Biochemist: The target is a glutathione transferase from an Alphaproteobacteria bacterium.

Target sequence: MTTVTIFGFPQSTYVRTVRMTCEEKGVPYVLEPVEWGAPSHRARHPFLRIPAFQHDGFTLYESLAIARYVDRAFAGPPLQPQEPKEAGRMDQWISAIGDYFYQTMIRELVFPRLVAPSRGQAPDEAVIAKAVPKAEGLLAATDATLAEDAYLAGPMVTLADLYLVPILFWLSKTPEGAPLLDAAPAVSRWYAAMEQRPSFAATLPPAP

Starting minibinder sequence: WPSFLAGYTPKELIRSAKFFIEEDPEYADELKEILDKFLASGAVSEEARKDLINKLEKIIIDNGNFN

Computed backbone of the complex, before any changes:
């Protein structure tokens, strides 16, 4: 059996998306740390980010490319709809999560609130204050969708759900994000359902 | 927030610091100063190691390498 290897760290949201994808598919994998200055990392990821991936001599970077490869290459529950309109909904959410949710919730809220202080840096309160109403708007749009559908792209879990869970996990650890999530009832119901999946527990980041 | 570089060996820390000194001029002077302090301790000072890890993690996050 050829080993699936994911290169990254368990704190990373996109590394967690790929790990959750493997878990949902029943695919065993190894998580390997990255040395940013090593030639091997540049060879696997020319833009020096995480995750990177290897399977059966095949090297790949970009979390979505990896997640789609894992879903296509391995047996188990499908995570991508075949119907074009349903696949389009999944892709719409994945794109929006990457462009808007990550920027607002991770870079502008979680990083300045949780990461900067743990490194001895003052949180940038102005950045956080601007991010809160943006995060609220993103959650309101998400809540409207989840009021009508069990999951982001319809009745079944897709890659879109696996992209959003790791972001909301970290958001929920901030004093600003927790009340915003509590105030979004369909998101809260959906998050509680996602929390019950074995893939959630198997991929928990280290405790703060 | 848990450190992602806490498990690096001294050799890995030194190589990563030299890499970012060469590749990232904005941080080069400050990072070199921190690296020099770590090296002056014989690469064994816990305080200097912590300073080096904190600076490297900040650079990696600021550059968008950690996602």
């Amino acid at each position: 059996m050829t080993t699936v290897t994911i290169f990254g760290f368990p704190q990373s949201t996109y590394v967690r998306t790929v790990r959750m994808t493997c878990e949902e598919k029943g695919v065993p994998y190894v998580l390997e740390p990255v040395e940013w200055g090593a030639p091997s990392h540049r060879a696997r990821h020319p833009f020096l980010r995480i995750p990177a991936f290897q399977h059966d001599g095949f090297t790949l970077y970009e979390s979505l490319a990896i997640a789609r490869y894992v879903d296509r290459a391995f047996a188990g529950p499908p995570l991508q709809p075949q119907e074009p309109k349903e696949a389009g909904r999944m892709d719409q959410w994945i794109s929006a999560i990457g462009d808007y949710f990550y920027q607002t919730m991770i870079r502008e809220l979680v990083f300045p609130r949780l990461v900067a202080p743990s490194r001895g840096q003052a949180p940038d309160e102005a950045v956080i204050a601007k991010a809160v109403p943006k995060a609220e708007g993103l959650l309101a749009a998400t809540d409207a969708t989840l009021a009508e559908d069990a999951y982001l792209a319809g009745p079944m879990v897709t890659l879109a759900d696996l992209y959003l869970v790791p972001i909301l996990f970290w958001l929920s650890k901030t004093p600003e994000g927790a009340p915003l999530l509590d105030a979004a009832p369909a998101v809260s119901r959906w998050y509680a359902a996602m929390e019950q999946r074995p893939s959630f527990a198997a991929t928990l980041p280290p405790a703060p | 927030w848990p450190s992602f570089l806490a498990g690096y060996t001294p050799k890995e820390l030194i190589r990563s610091a030299k890499f970012f000194i060469e590749e990232d001029p904005e941080y080069a002077d400050e990072l070199k100063e921190i690296l020099d302090k770590f090296l002056a301790s014989g690469a064994v000072s816990e305080e200097a190691r912590k300073d080096l890890i904190n600076k490297l993690e900040k650079i990696i996050i600021d550059n968008g390498n950690f996602n």

Structural biologist: All structures and outcomes here come from computation, with nothing measured by experiment.

Biochemist: What does the first trial, W1F+E12S, do?

Structural biologist: Predicted binding is stronger, and this becomes the parent sequence. At the tip of the binder's opening loop, F1 keeps tryptophan's contacts with target Q11, V115 and W170, though it loses L114 and a backbone hydrogen bond to S118. In helix 1, binder E12 sits close to target E35, another negative charge, and serine replaces that pairing with a hydrogen bond. Relieving the repulsion is a plausible source of the gain, but the substitutions come together, so neither can take the credit.

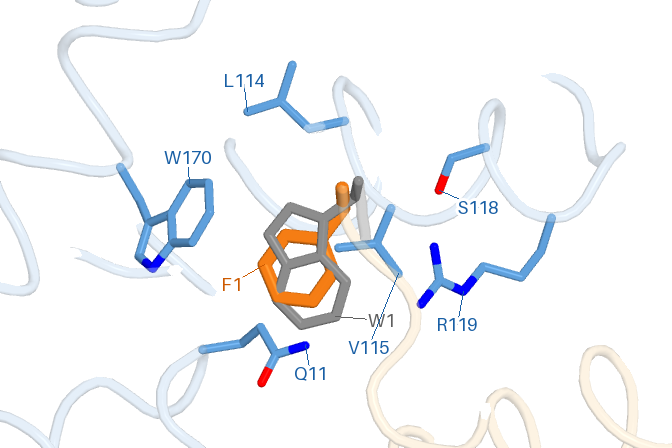
W1F is shown with target Q11, L114, V115, S118, R119 and W170, with the old side chain gray, the new one orange and target residues blue. Here and below, any dashes link polar atoms that lie close in one sampled model; the text counts only contacts that most of the models share.

Biochemist: What about N65V, in the binder's C-terminal loop?

Structural biologist: It ranks about level with the parent sequence and is not kept. Asparagine rests against target W36 and L48 and hydrogen-bonds to the backbone at L48 and I50. Valine keeps the nonpolar contacts and adds R49, but those hydrogen bonds go, as does the one from binder G64 to target R49. The gains and losses may simply cancel.

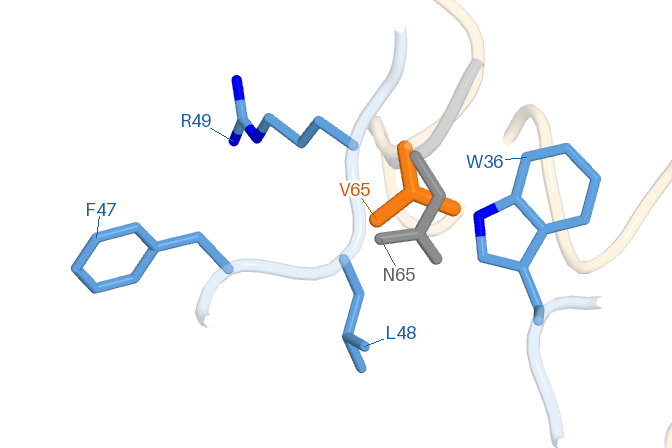
N65V is shown with target W36, F47, L48 and R49.

Biochemist: How does P2G+R15Y fare?

Structural biologist: It ranks lower, so the parent sequence stays. With glycine in the opening loop, the backbone hydrogen bond from position 2 to target Q11 disappears, as does the one from binder F1 to target R119. In helix 1, tyrosine reaches target A38 and P39 and hydrogen-bonds to the backbone of G37, but gives up arginine's salt bridge with E35. A floppier loop or the missing charge pair could each be responsible.

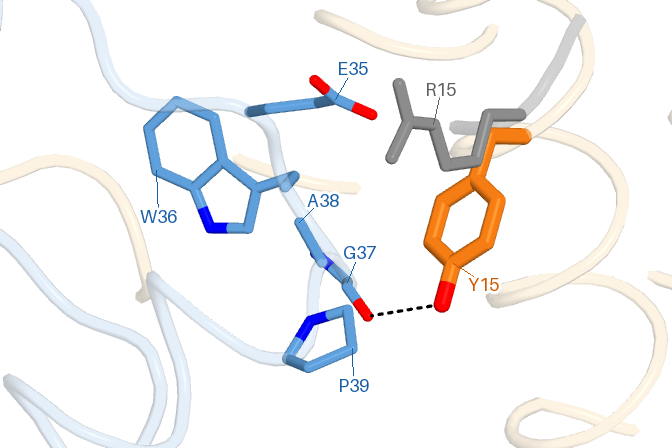
R15Y is shown with target E35, W36, G37, A38 and P39.

Biochemist: And F66M, next to the binder's C-terminus?

Structural biologist: Predicted binding is weaker, and it is dropped. F66 nestles among target F9, Q11, S12 and I50, with its backbone hydrogen-bonded to Y102. Methionine loses I50, and its backbone bonds to target S12 instead. I infer that a flat, rigid ring fills this site better than a flexible chain.

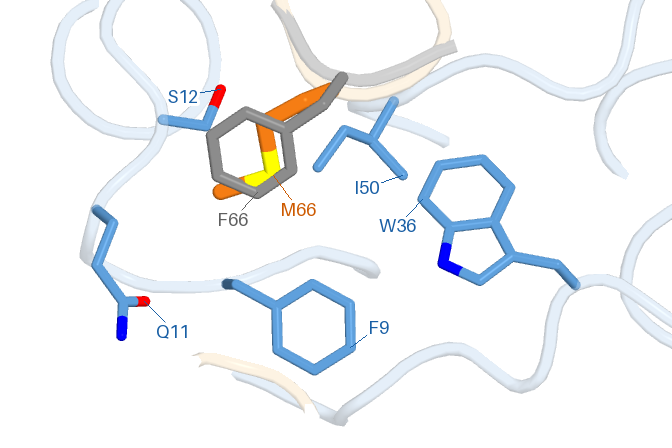
F66M is shown with target F9, Q11, S12, W36 and I50.

Biochemist: What happens with N65L?

Structural biologist: This one ranks higher and joins W1F+E12S in the parent sequence. Like valine, leucine lies against target W36 and L48 and forgoes asparagine's hydrogen bonds, but here binder G64 keeps its bond to target R49. Being nonpolar is evidently not enough, since valine brings no gain. Leucine is longer and branches farther from the backbone, which may let it fit this hydrophobic patch without disturbing the loop.

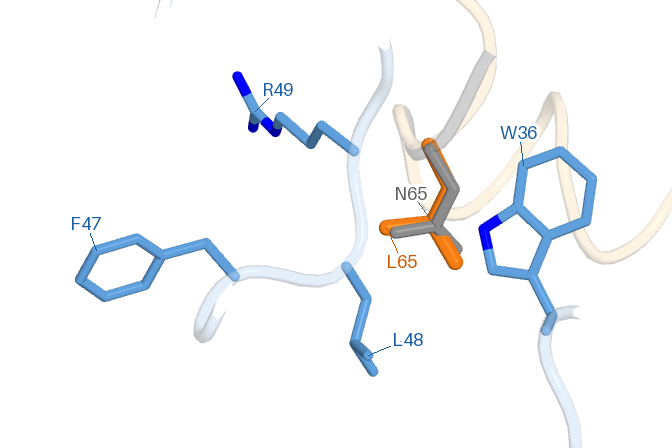
N65L is shown with target W36, F47, L48 and R49.

Biochemist: What is the result of F19M, in helix 1?

Structural biologist: Predicted binding is essentially unchanged, and the parent sequence keeps F19. Methionine covers the same target residues, W36, G37 and L48. A few contacts appear nearby, including a hydrogen bond from binder S16 to the backbone of target G37, without a net benefit. Unlike position 66, this spot seems to need only nonpolar bulk, with or without a ring.

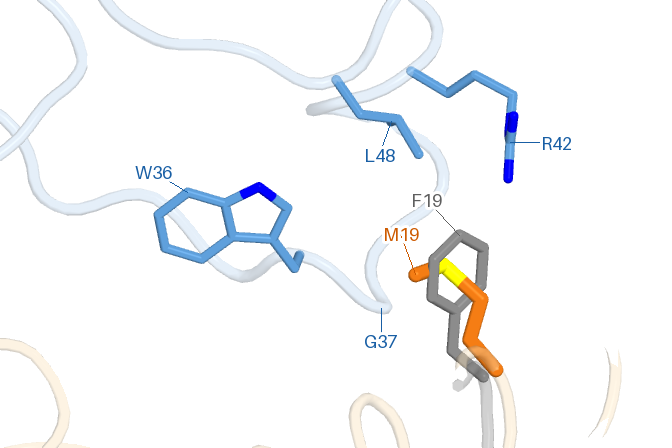
F19M is shown with target W36, G37, R42 and L48.

Biochemist: Does the charge reversal E47K in helix 3 matter?

Structural biologist: The ranking stays about the same, so it is not carried forward. Neither side chain makes lasting contact with the target, which probably explains the indifference. Elsewhere, the salt bridge between binder E23 and target R42 vanishes at no evident cost.

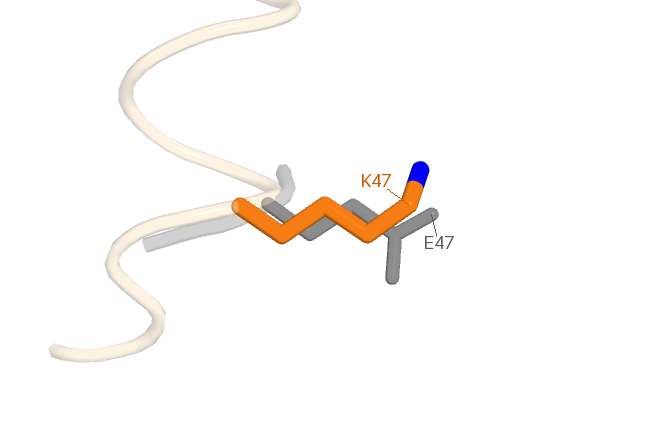
E47K is shown, with no target residue near enough to draw.

Biochemist: How about F1L+L5R, both in the opening loop?

Structural biologist: Predicted binding is much weaker, and both are discarded. In the current parent sequence, F1 touches target Q11, L114, V115 and W170, and its backbone bonds to S118. Leucine retains only V115 and W170. Binder L5 merely grazes target F9 and W36, while arginine there brings a positive charge close to target R119. Binder P2 and S3 also lose their hydrogen bonds to target Q11, and binder Y8 its bond to V34. The whole loop appears to loosen, whether from the lost ring, the repulsion or both.

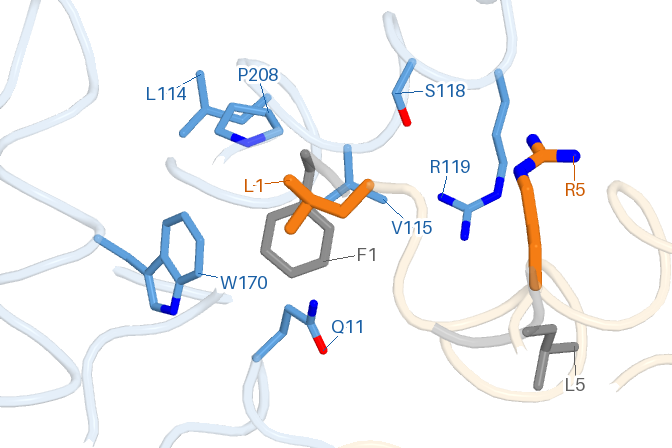
F1L+L5R is shown with target Q11, L114, V115, S118, R119, W170 and P208.

Biochemist: And F1L+F66D?

Structural biologist: That pair ranks far lower and is not kept. Leucine again loses target Q11 and L114. Aspartate forms a salt bridge with target R107 and hydrogen bonds with S12 and Y102, but of the residues the F66 ring lies against, only F9 remains in close contact. The new polar bonds may not repay the cost of stripping water from a charge in a partly hydrophobic site. That fits the methionine result, though the two substitutions' shares cannot be separated.

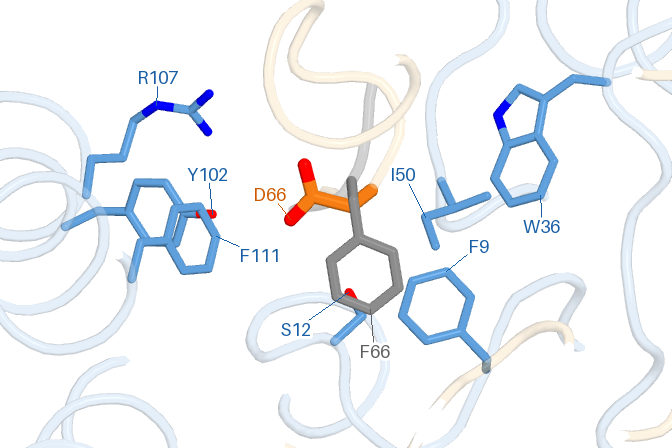
F66D is shown with target F9, S12, W36, I50, Y102, R107 and F111.

Biochemist: What does F1Y do?

Structural biologist: It makes no real difference to predicted binding, so F1 stays. Tyrosine preserves the contacts with target Q11, L114, V115 and W170 and adds a hydrogen bond to the backbone of Q11, while its own backbone bonds to R119 instead of S118. The ring seems to be what counts, with the hydroxyl merely tolerated.

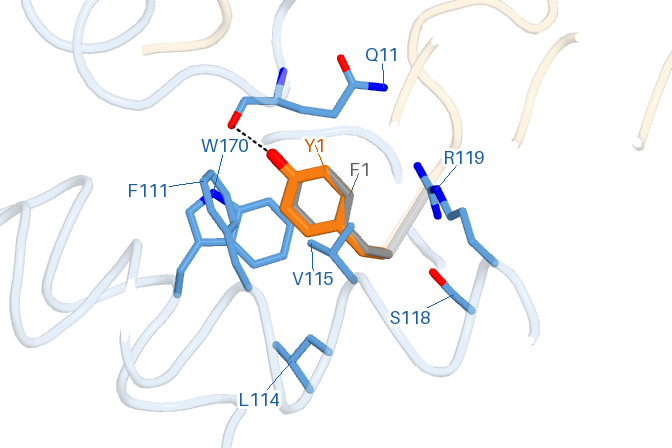
F1Y is shown with target Q11, F111, L114, V115, S118, R119 and W170.

Biochemist: Where does S3D+N54H rank?

Structural biologist: About level with the parent sequence, which remains in place. In the opening loop, aspartate exchanges a backbone hydrogen bond to target Q11 for a salt bridge with R119. In helix 3, histidine leans on target R119 just as asparagine does. Binder F1 loses its bond to target S118, and binder E23 its pairing with R42, so the new salt bridge may only offset what is given up.

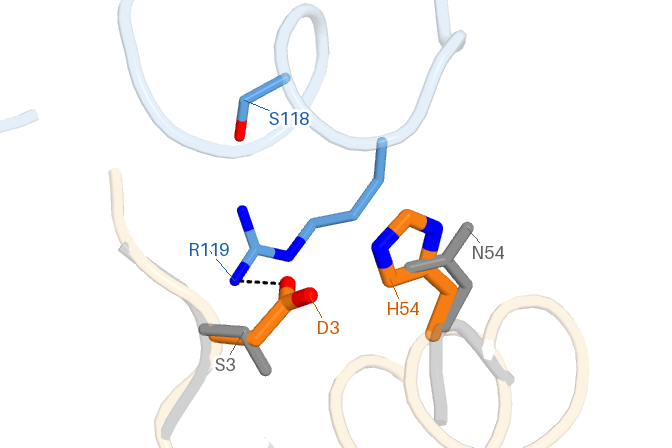
S3D+N54H is shown with target S118 and R119.

Biochemist: What about V44T, in the loop before helix 3?

Structural biologist: Predicted binding holds steady, and the substitution is not adopted. Valine and threonine are similar in shape, and neither engages the target consistently. Binder E23 again lets go of target R42, suggesting that this salt bridge contributes little.

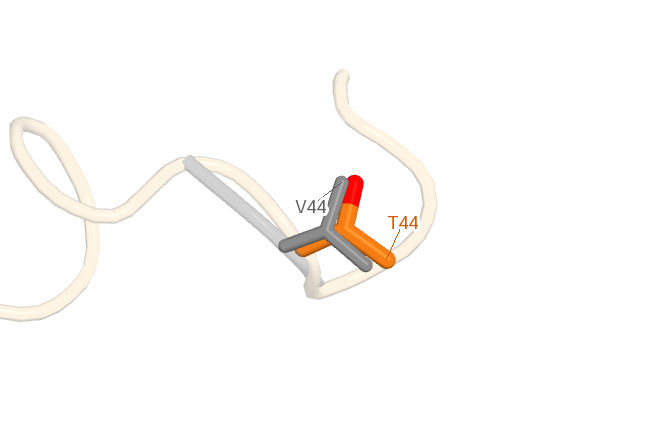
V44T is shown, with no target residue within drawing range.

Biochemist: How does Y8R, just before helix 1, turn out?

Structural biologist: It ranks much the same, and the parent sequence keeps Y8. Tyrosine lies along target V34 and E35 and hydrogen-bonds to the backbone at V34 and W36. Arginine keeps only the bond to V34, while binder S16 picks up one to the backbone of target W36. That might compensate, but the contacts do not fully explain why losing the ring costs so little.

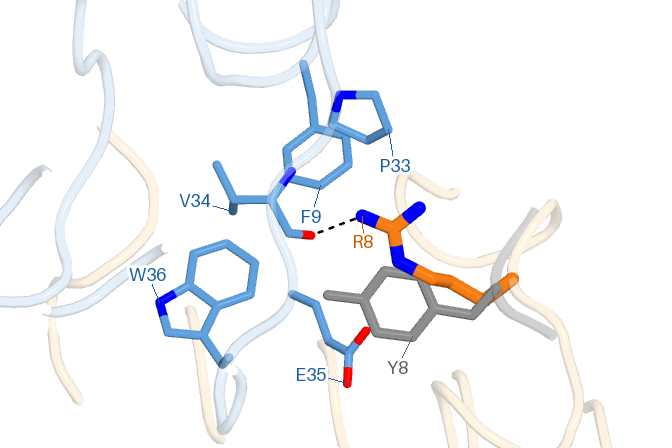
Y8R is shown with target F9, P33, V34, E35 and W36.

Biochemist: And F20P, in helix 1?

Structural biologist: Predicted binding is far weaker, and it is rejected. F20 sits against target W36, but the proline variant cannot be placed on the target reliably, so its contacts are unknown. Proline removes the ring and lacks the backbone NH that a helix needs. It may damage the fold as well as the interface, so this does not tell us what the ring alone is worth.

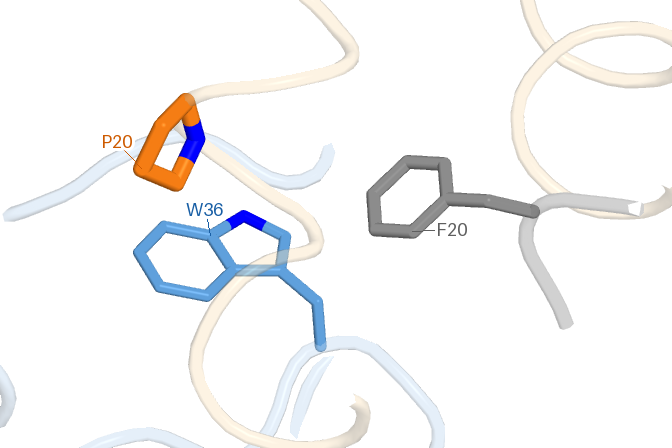
F20P is shown with target W36, with the variant laid onto the earlier design's pose.

Biochemist: What comes of F1Q+I60V?

Structural biologist: It ranks lower, leaving the parent sequence as it is. Glutamine keeps target W170 and reaches P208, but leaves Q11, L114, V115 and S118, and binder S3 loses its hydrogen bond to target Q11. In helix 3, the smaller valine still touches target W36. The contacts point more toward the polar side chain at position 1, although neither substitution is tested alone.

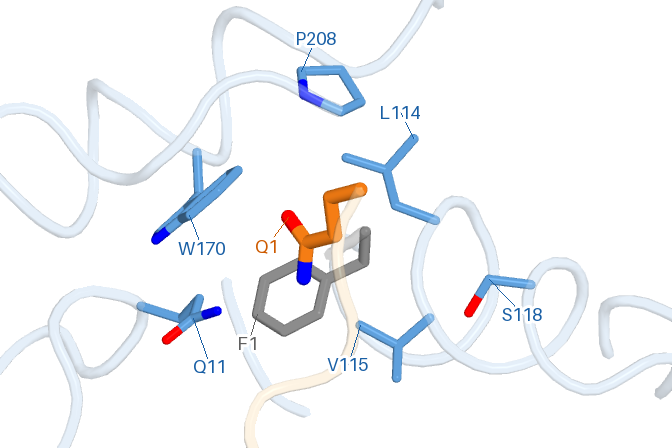
F1Q is shown with target Q11, L114, V115, S118, W170 and P208.

Biochemist: Which design is best overall?

Structural biologist: The one carrying W1F+E12S+N65L. It ranks far higher than the starting design, and its interface is predicted with confidence.

Final sequence: FPSFLAGYTPKSLIRSAKFFIEEDPEYADELKEILDKFLASGAVSEEARKDLINKLEKIIIDNGLFN

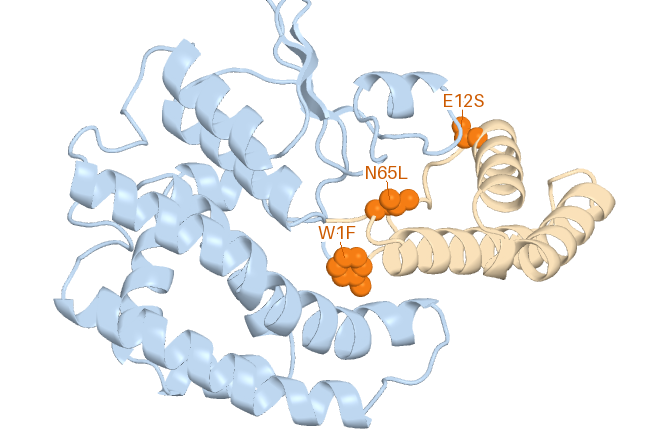
The whole final complex is shown with the target pale blue, the binder pale orange and the side chains that differ from the start as orange spheres.

Biochemist: So what does this target want from a binder?

Structural biologist: The predictions favor a hydrophobic grip from both ends of the binder. Position 1 does best with an aromatic ring, phenylalanine or tyrosine, against target L114, V115 and W170, while the backbone of binder P2 and S3 holds target Q11. At the other end, position 66 favors phenylalanine beside target F9 and I50, and position 65 favors leucine against W36 and L48. Binder F4, F19, F20 and I60 add nonpolar cover around target W36, with methionine also acceptable at 19.

Near target E35, the favored design has a small polar serine at binder position 12 and a positive arginine at 15. Binder positions 44 and 47 tolerate the changes tried, and extra polar bonds do not guarantee stronger predicted binding. The predictions argue against proline within helix 1 and against giving up the ring at 66. Less directly, since the evidence comes from paired substitutions, they also discourage losing the ring at 1 and placing like charges beside target E35 or R119.